Q: The target is a coat protein from Leviviricetes: MALSDPQSVNLTGTAASLPRTGGPVNGSGSFQSNDGTLSLEVKLSNTKRSSGIYRATIKKYSPNPLDTSVNVPVNASVFVGFNRPLQGFTVAEMVTALNGLVANLQAGTNANLQKFLGGES
The starting design is a 63-residue minibinder: DSEDEEKLWEEQKQLMKVLAEKLAELLKSLAAGGDKKLLEFIKAALEFVYEFLEEEDKKRKKQ

Co-folded model of the target and the binder:
């Protein structure tokens, strides 16, 4: 039985000693694949604003443009997030906005997403 | 005040879950064609986010 094993997840919550007291937990965590080519970072902040970031990083080898018989390591990351005031925007409004953004990126079989990521076309 | 902080935490949990699910949707659509390593990573990442949020929720409710 040769199943993928997500056991290399390293969860580190850092409760940074931030100037805000009595607020929701500020923290972070990370996770990566066994070979280290895929990773995820989560950061939460509730100071003067409520925010969260969810970042994915991808590592691979790519041909050297000066000598395509040689591969070099490269990496890239993408992230999504939200940032809102502590009052004035509801969760429903934020979810609606996030859903709309994702739908726009996926429209036309990911046409806008591919353009945004700076790939082909 | 602590009631407002509990509400902000509940809302932050909801937003983080949605954020994680939407990133997973985007990554899965890019992995169409069966990049199994990427698909397993996406699944593990979602589980990580849910587990992280659940553990933080437990810590706050015990306080």
């Amino acid at each position: 039985m040769a199943l993928s094993d997500p056991q290399s997840v390293n969860l580190t919550g850092t409760a940074a000693s931030l100037p805000r007291t009595g607020g929701p937990v500020n923290g972070s965590g990370s996770f990566q694949s066994n070979d280290g080519t895929l990773s995820l970072e989560v950061k939460l902040s509730n100071t003067k604003r409520s925010s969260g970031i969810y970042r994915a990083t991808i590592k691979k080898y790519s041909p050297n443009p000066l000598d395509t018989s040689v591969n070099v390591p490269v990496n890239a990351s993408v992230f999504v997030g939200f940032n809102r005031p502590l009052q004035g925007f509801t969760v429903a409004e934020m979810v609606t906005a996030l859903n709309g953004l994702v739908a726009n990126l996926q429209a036309g079989t990911n046409a806008n997403l591919q353009k945004f990521l700076g790939g082909e076309s | 005040d602590s009631e407002d902080e509990e509400k902000l935490w509940e809302e932050q949990k909801q937003l983080m879950k949605v954020l994680a699910e939407k990133l997973a949707e985007l990554l899965k659509s890019l992995a169409a064609g069966g990049d199994k390593k990427l698909l397993e990573f996406i699944k593990a990442a979602l589980e990580f986010v849910y587990e992280f949020l659940e553990e933080e929720d437990k810590k706050r409710k015990k306080q």
Where do they meet?

A: The binder's two helices lie across a target sheet bearing Phe31, Leu40, Val42, Leu44, Tyr54, Val80 and Phe82. Its first helix also meets a target helix bearing Val91, Leu98 and Val102. All structures and outcomes here are computed, and none is confirmed by experiment. Each step mutates the binder and is compared with the reference, the best design so far.

Q: Are isoleucines in place of Ala20 and Leu26 likely to strengthen binding?

A: No, they probably weaken it. In the first helix, Ala20 rests against target Tyr54, and Leu26 against target Val102, Leu105 and Gln106. The variant has no reliable placement, so its contacts cannot explain the loss. The reference stays.

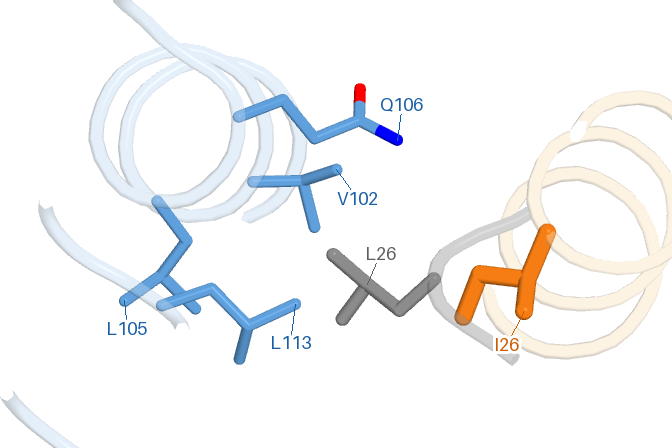
Isoleucine in place of Leu26, overlaid on the reference near target Val102, Leu105 and Gln106, with the old side chain gray, the new orange and the target blue. Here and below, any dashes link polar atoms that lie close in one sampled model; some don't hold up in repeat predictions, and the text doesn't count them.

Q: How does leucine in place of Lys22, with isoleucine in place of Leu26, look for binding?

A: Poor; predicted binding deteriorates, and the variant is set aside without a dependable pose. Lys22 lies along target Leu98 and Val102 and hydrogen-bonds to Asn99. Leucine cannot make that bond, but either mutation could be responsible.

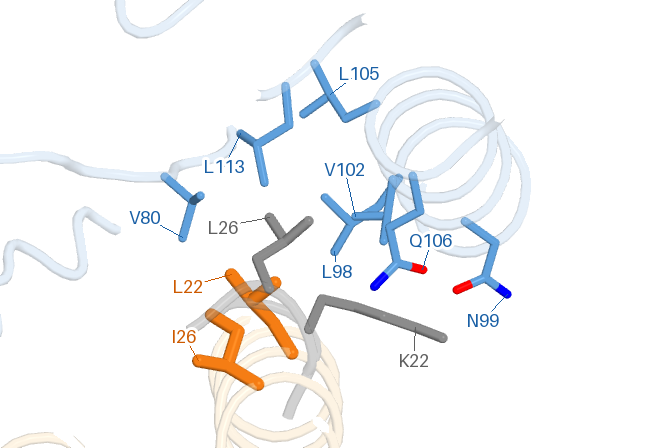
Leucine at 22 and isoleucine at 26, overlaid on the reference near target Leu98, Asn99 and Val102.

Q: Is binding enhanced by isoleucine in place of Val49 and lysine in place of Arg60?

A: No, it is predicted to diminish, so neither is kept. In the second helix, Val49 touches target Tyr54 and Arg60 touches target Val25. The larger isoleucine might crowd the tyrosine, though the new arrangement is too uncertain to tell.

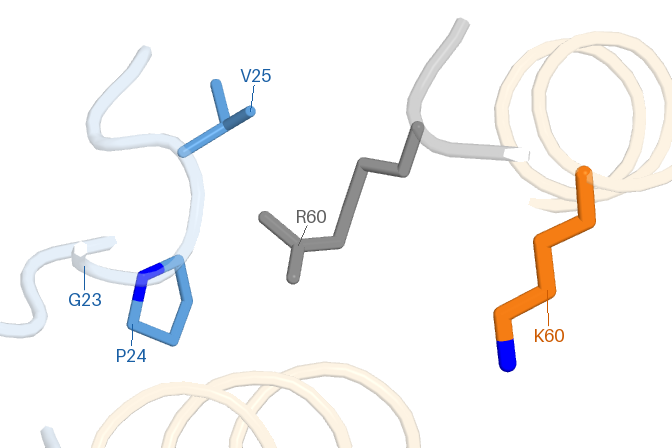
Lysine in place of Arg60, overlaid on the reference near target Pro24 and Val25.

Q: Imagine phenylalanine in place of Leu15 and lysine in place of Glu25. How would affinity compare?

A: Lower predicted affinity than the reference, which stands. Leu15 nestles among target Phe82, Arg84, Val91 and Met94, while Glu25 only grazes target Val102 and Gln106. An aromatic ring may fit poorly in the leucine's space, but no trustworthy pose emerges to check this.

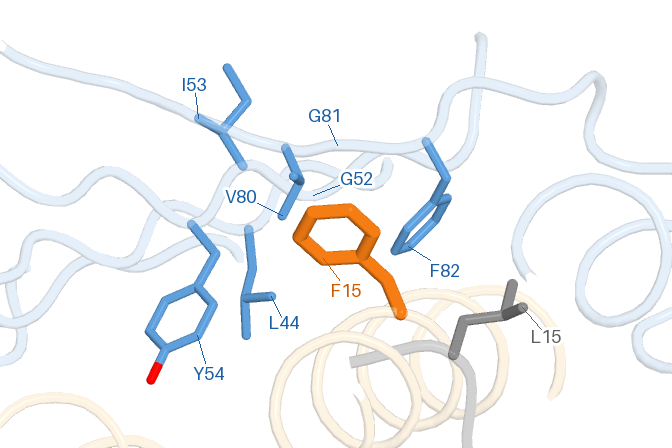
Phenylalanine in place of Leu15, overlaid on the reference near target Val80, Gly81 and Phe82.

Q: Does the binder become stronger with isoleucine in place of Leu19, tyrosine in place of Leu26, isoleucine in place of Glu40 and methionine in place of Phe41?

A: No, weaker by prediction, and all are dropped. Leu19 sits against target Val80, Gly81 and Leu98, Leu26 against the target helix, and Phe41 against target Leu38 and Leu40; Glu40 has no lasting partner. Reshaping several hydrophobic contacts together may spoil the fit, and the binder's position becomes unclear.

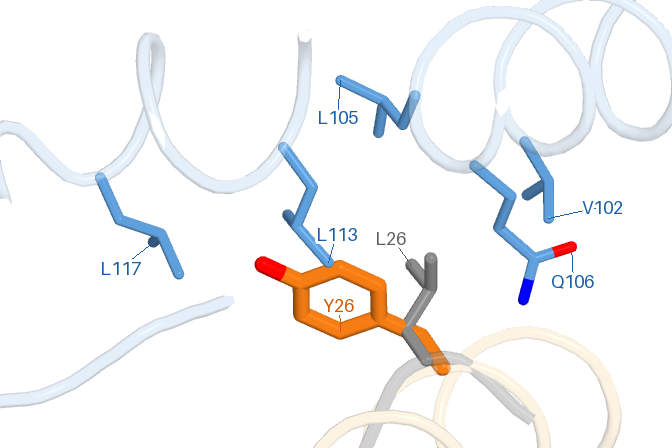
Tyrosine in place of Leu26, overlaid on the reference near target Val102, Leu105 and Leu113.

Q: Should I expect tyrosine in place of Phe48 and glycine in place of Val49 to leave binding intact, or change it?

A: Expect a change for the better. Tyr48 keeps the ring against target Gly29, Ser30 and Phe31 and adds a hydrogen bond to the Ser30 backbone, though contact with Leu40 and Val42 fades. Gly49 hardly reaches target Tyr54, which binder Met16 now touches. The new hydroxyl, the freed space or both may help. This becomes the reference.

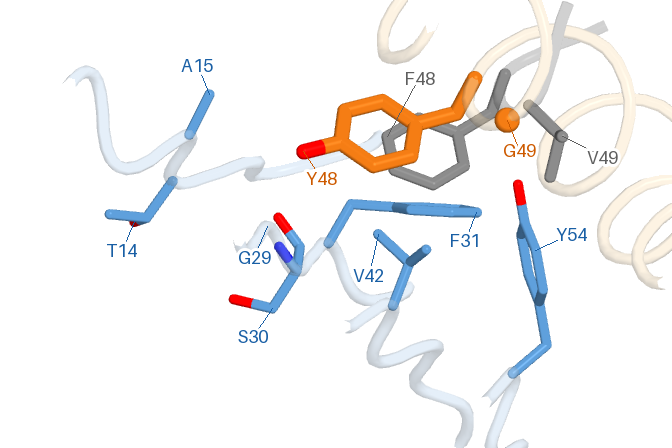
Tyrosine at 48 and glycine at 49, with target Ser30, Phe31 and Tyr54.

Q: Are glutamine in place of Leu8 and isoleucine in place of Leu26 likely to strengthen binding?

A: Yes, likely, and both carry forward. Leu8 leans on target Leu86, whereas Gln8 just brushes it and Asn46. Ile26 keeps target Val102 and Leu113 but gives up Leu105. These lighter contacts do not explain the gain. Isoleucine at 26 also appears in earlier losing variants, so its effect may depend on the surrounding mutations.

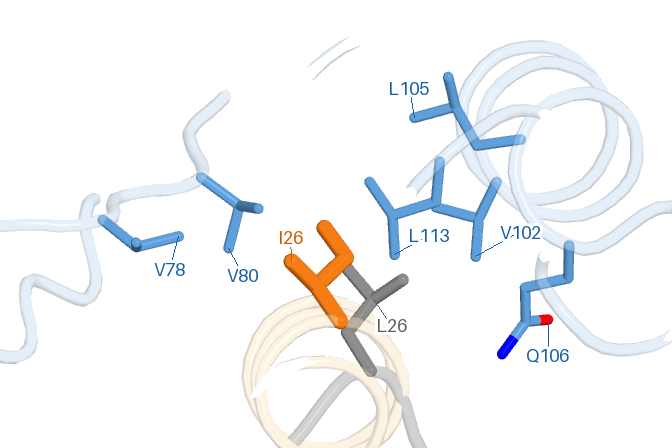
Isoleucine in place of Leu26, with target Val102, Leu105 and Leu113.

Q: How does leucine in place of Lys22, with arginine in place of Lys59, look for binding?

A: Very poor; predicted binding falls sharply, and the reference holds. Leucine again removes the hydrogen bond to target Asn99, while Lys59 has no consistent contact to lose. That casts suspicion on position 22, but without a credible pose the cause stays open.

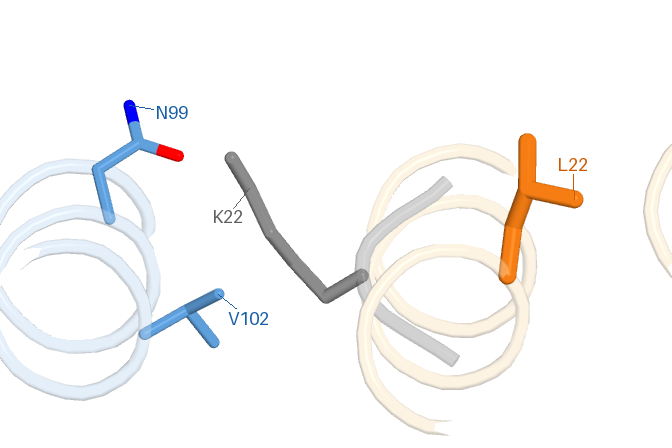
Leucine in place of Lys22, overlaid on the reference near target Asn99 and Val102.

Q: Is binding enhanced by asparagine in place of Gln12 and arginine in place of Phe41?

A: No, it is predicted to be greatly diminished, and both are discarded. Gln12 hydrogen-bonds to target Ser50 and the Ser51 backbone, which the shorter asparagine may not reach. Arginine brings charge to where Phe41 meets hydrophobic target Phe31, Leu38 and Leu40. Either could explain why the binder finds no definite seat.

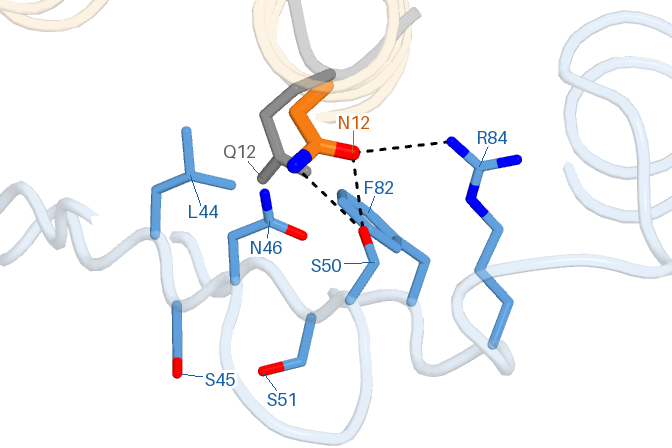
Asparagine in place of Gln12, with target Asn46, Ser50 and Ser51.

Q: Imagine alanine in place of Lys22 and lysine in place of Glu51. How would affinity compare?

A: Far lower predicted affinity than the reference, which remains. Alanine is too short to copy the lysine's contacts with target Asn99 and Val102. Glu51 has no regular target partner, but reversing its charge could still matter. The pose is too doubtful to separate these effects.

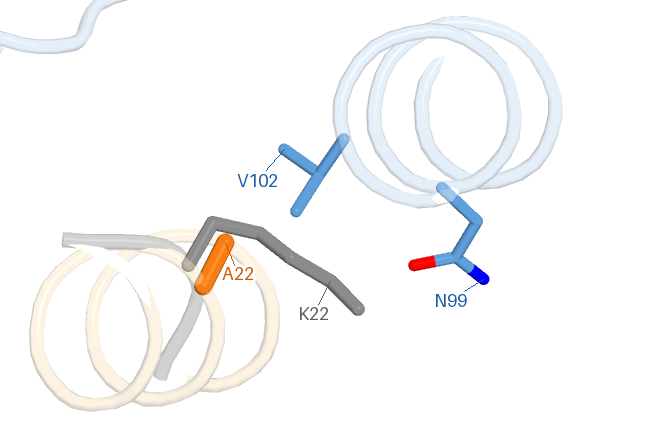
Alanine in place of Lys22, overlaid on the reference near target Asn99 and Val102.

Q: Does the binder become stronger with lysine in place of Leu15 and methionine in place of Leu53?

A: No, it is predicted to be much weaker, with no clear placement, so neither stays. Leu53 only skims target Leu44 and Tyr54. The likelier cause is Lys15, which would put positive charge beside target Arg84 and against hydrophobic Phe82 and Val91.

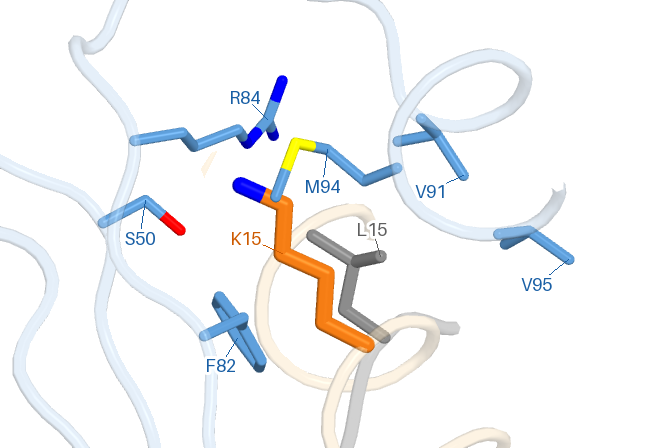
Lysine in place of Leu15, overlaid on the reference near target Phe82, Arg84 and Val91.

Q: Should I expect alanine in place of Leu15, phenylalanine in place of Leu23, and aspartates in place of Lys43 and Glu47 to leave binding intact, or change it?

A: Expect a large change for the worse; the reference is kept. Alanine may leave a hollow beside target Phe82, and phenylalanine may crowd the space Leu23 fills against target Tyr54 and Val78. Lys43 and Glu47 contact little, but aspartate is a poor helix former. No firm pose distinguishes these possibilities.

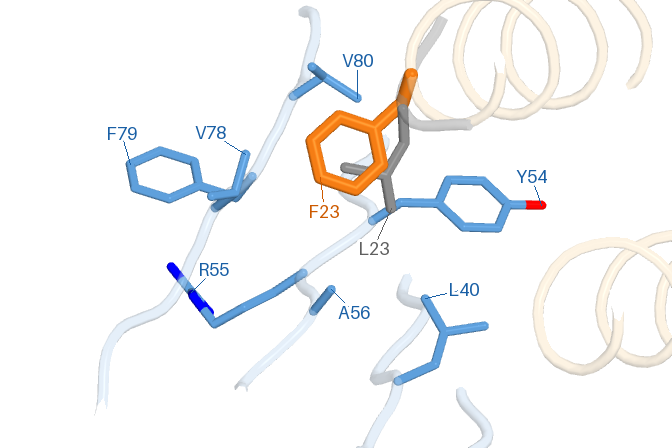
Phenylalanine in place of Leu23, overlaid on the reference near target Tyr54 and Val78.

Q: Are serine in place of Asp1, isoleucine in place of Ala20, alanine in place of Lys22 and lysine in place of Glu25 likely to strengthen binding?

A: Yes, likely, giving a new reference with a shifted pose. Ala22 gives up target Asn99 and Val102 and rests on Val80. Lys25 lies along target Val102 and Gln106, which glutamate only grazed, with a backbone hydrogen bond to Gln106. Ile20 keeps target Tyr54, and Ser1 stays clear of the interface. Elsewhere, binder Gln8 gains a hydrogen bond to target Asn46.

The mutations at 20, 22 and 25 each appear in an earlier losing variant, so they may work through the shift together, with Lys25 taking over contact with the target helix.

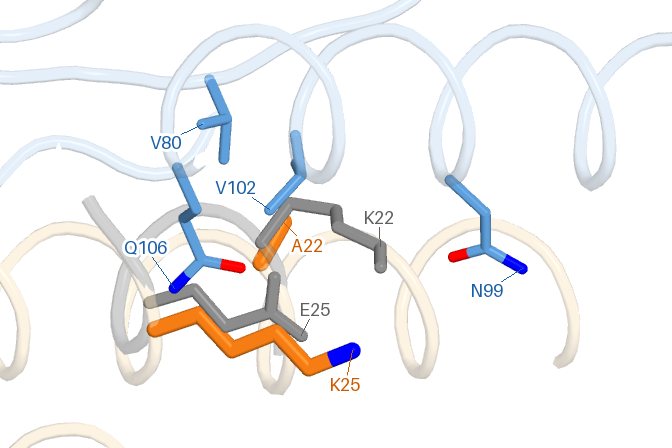
Lysine at 25 and alanine at 22, with target Val80, Asn99, Val102 and Gln106.

Q: How do leucine in place of Trp9, proline in place of Val18, glutamate in place of Ile20 and glutamine in place of Arg60 look for binding?

A: Very poor; predicted binding deteriorates steeply, leaving no believable pose, and none is retained. Trp9 covers target Leu44, Val18 meets Val95 and Leu98, and Ile20 meets Tyr54. Arg60 hydrogen-bonds to the target backbone from Pro24 to Asn26. All these contacts are at risk, and proline may also kink the first helix.

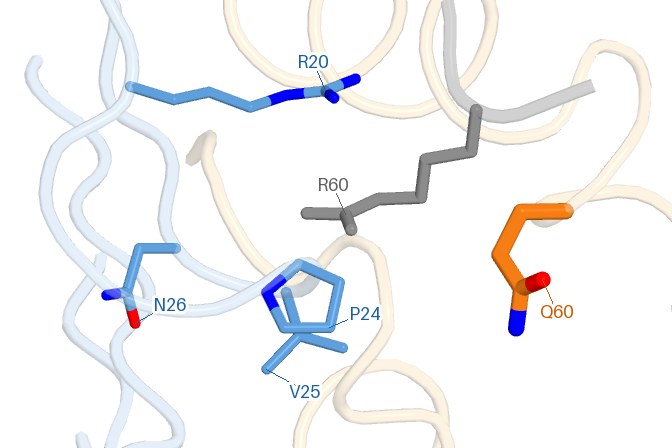
Glutamine in place of Arg60, overlaid on the reference near target Pro24, Val25 and Asn26.

Q: Is binding enhanced by valine in place of Leu23, tyrosine in place of Lys25, and tryptophans in place of Ile26 and Glu40?

A: No, the prediction is a severe drop, and the reference stands. Valine shortens the reach of Leu23 toward target Tyr54, Ala56 and Val78. Bulky rings arrive where Lys25 meets target Gln106, Ile26 meets Val78 and Glu40 meets Leu11. Crowding is plausible, though the new contacts cannot be resolved.

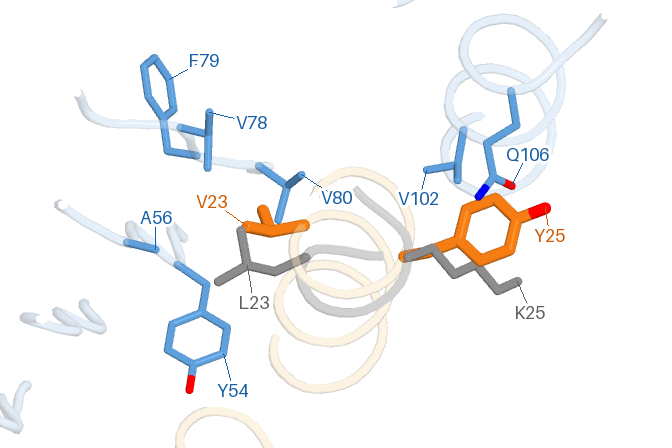
Valine at 23 and tyrosine at 25, overlaid on the reference near target Tyr54, Val78 and Gln106.

Q: Imagine leucine in place of Gln8, glutamate in place of Leu39, glutamine in place of Glu40 and tyrosine in place of Phe52. How would affinity compare?

A: Comparable predicted affinity, so the reference stays. Tyr52 keeps the ring's contacts with target Ser28, Gly29, Val42 and Leu44 and adds a hydrogen bond to the Ser28 backbone. Leu8 loses the bond to target Asn46, Gln40 leaves target Leu11, and position 39 remains out of contact. The salt bridge from binder Glu56 to target Arg20 also goes. Gains and losses may cancel, or all be minor.

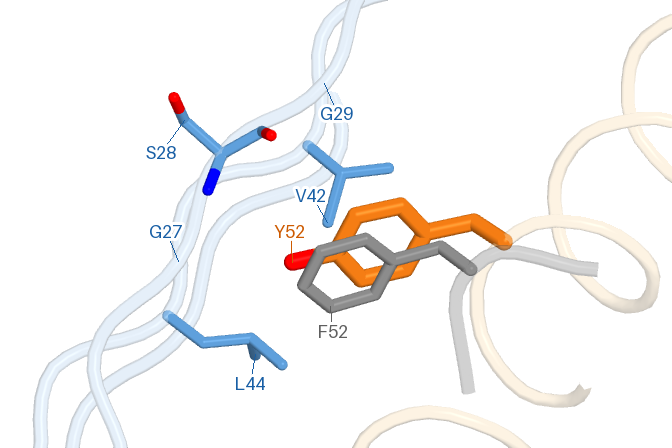
Tyrosine in place of Phe52, with target Ser28, Val42 and Leu44.

Q: Which design is best overall?

A: The one carrying Ser1, Gln8, Ile20, Ala22, Lys25, Ile26, Tyr48 and Gly49. It is predicted to bind far better than the start, with a confidently modelled interface: SSEDEEKQWEEQKQLMKVLIEALAKILKSLAAGGDKKLLEFIKAALEYGYEFLEEEDKKRKKQ

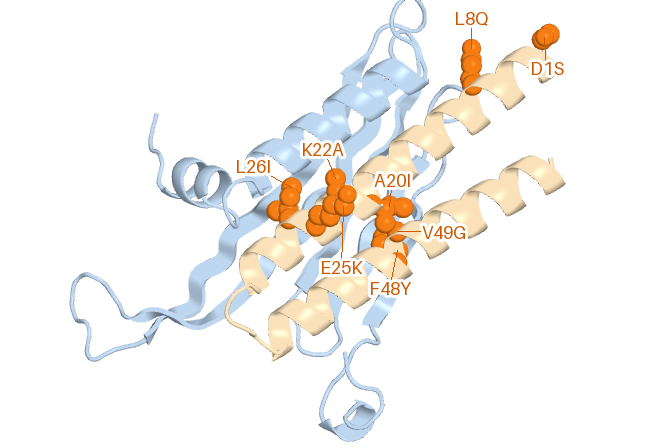
The whole final complex, with the target pale blue, the binder pale orange and side chains that differ from the start as orange spheres.

Q: What does this target want from a binder?

A: The predictions favor medium-sized hydrophobic side chains along the first helix: Leu15 against target Phe82 and Val91, Val18 against Val95 and Leu98, Leu19 against Val80, Met16, Ile20 and Leu23 around Tyr54, and Ile26 against Val78. On the second helix, they favor aromatic rings at 41, 48 and 52 over the target sheet, with glycine at 49 beside target Tyr54.

Polar side chains suit the rim: Glu11 with target Arg84, Gln12 with the Ser45 and Ser51 backbone, Lys37 with Asp35, and Arg60 with the loop around Val25. Ala22 and Lys25 are favored in combination.

Losing variants suggest avoiding charge at 15, 20 or 41, resizing Leu15 or Leu23, large rings at 26, and proline within the first helix. No mutation is tested alone, so these are inferences from combinations.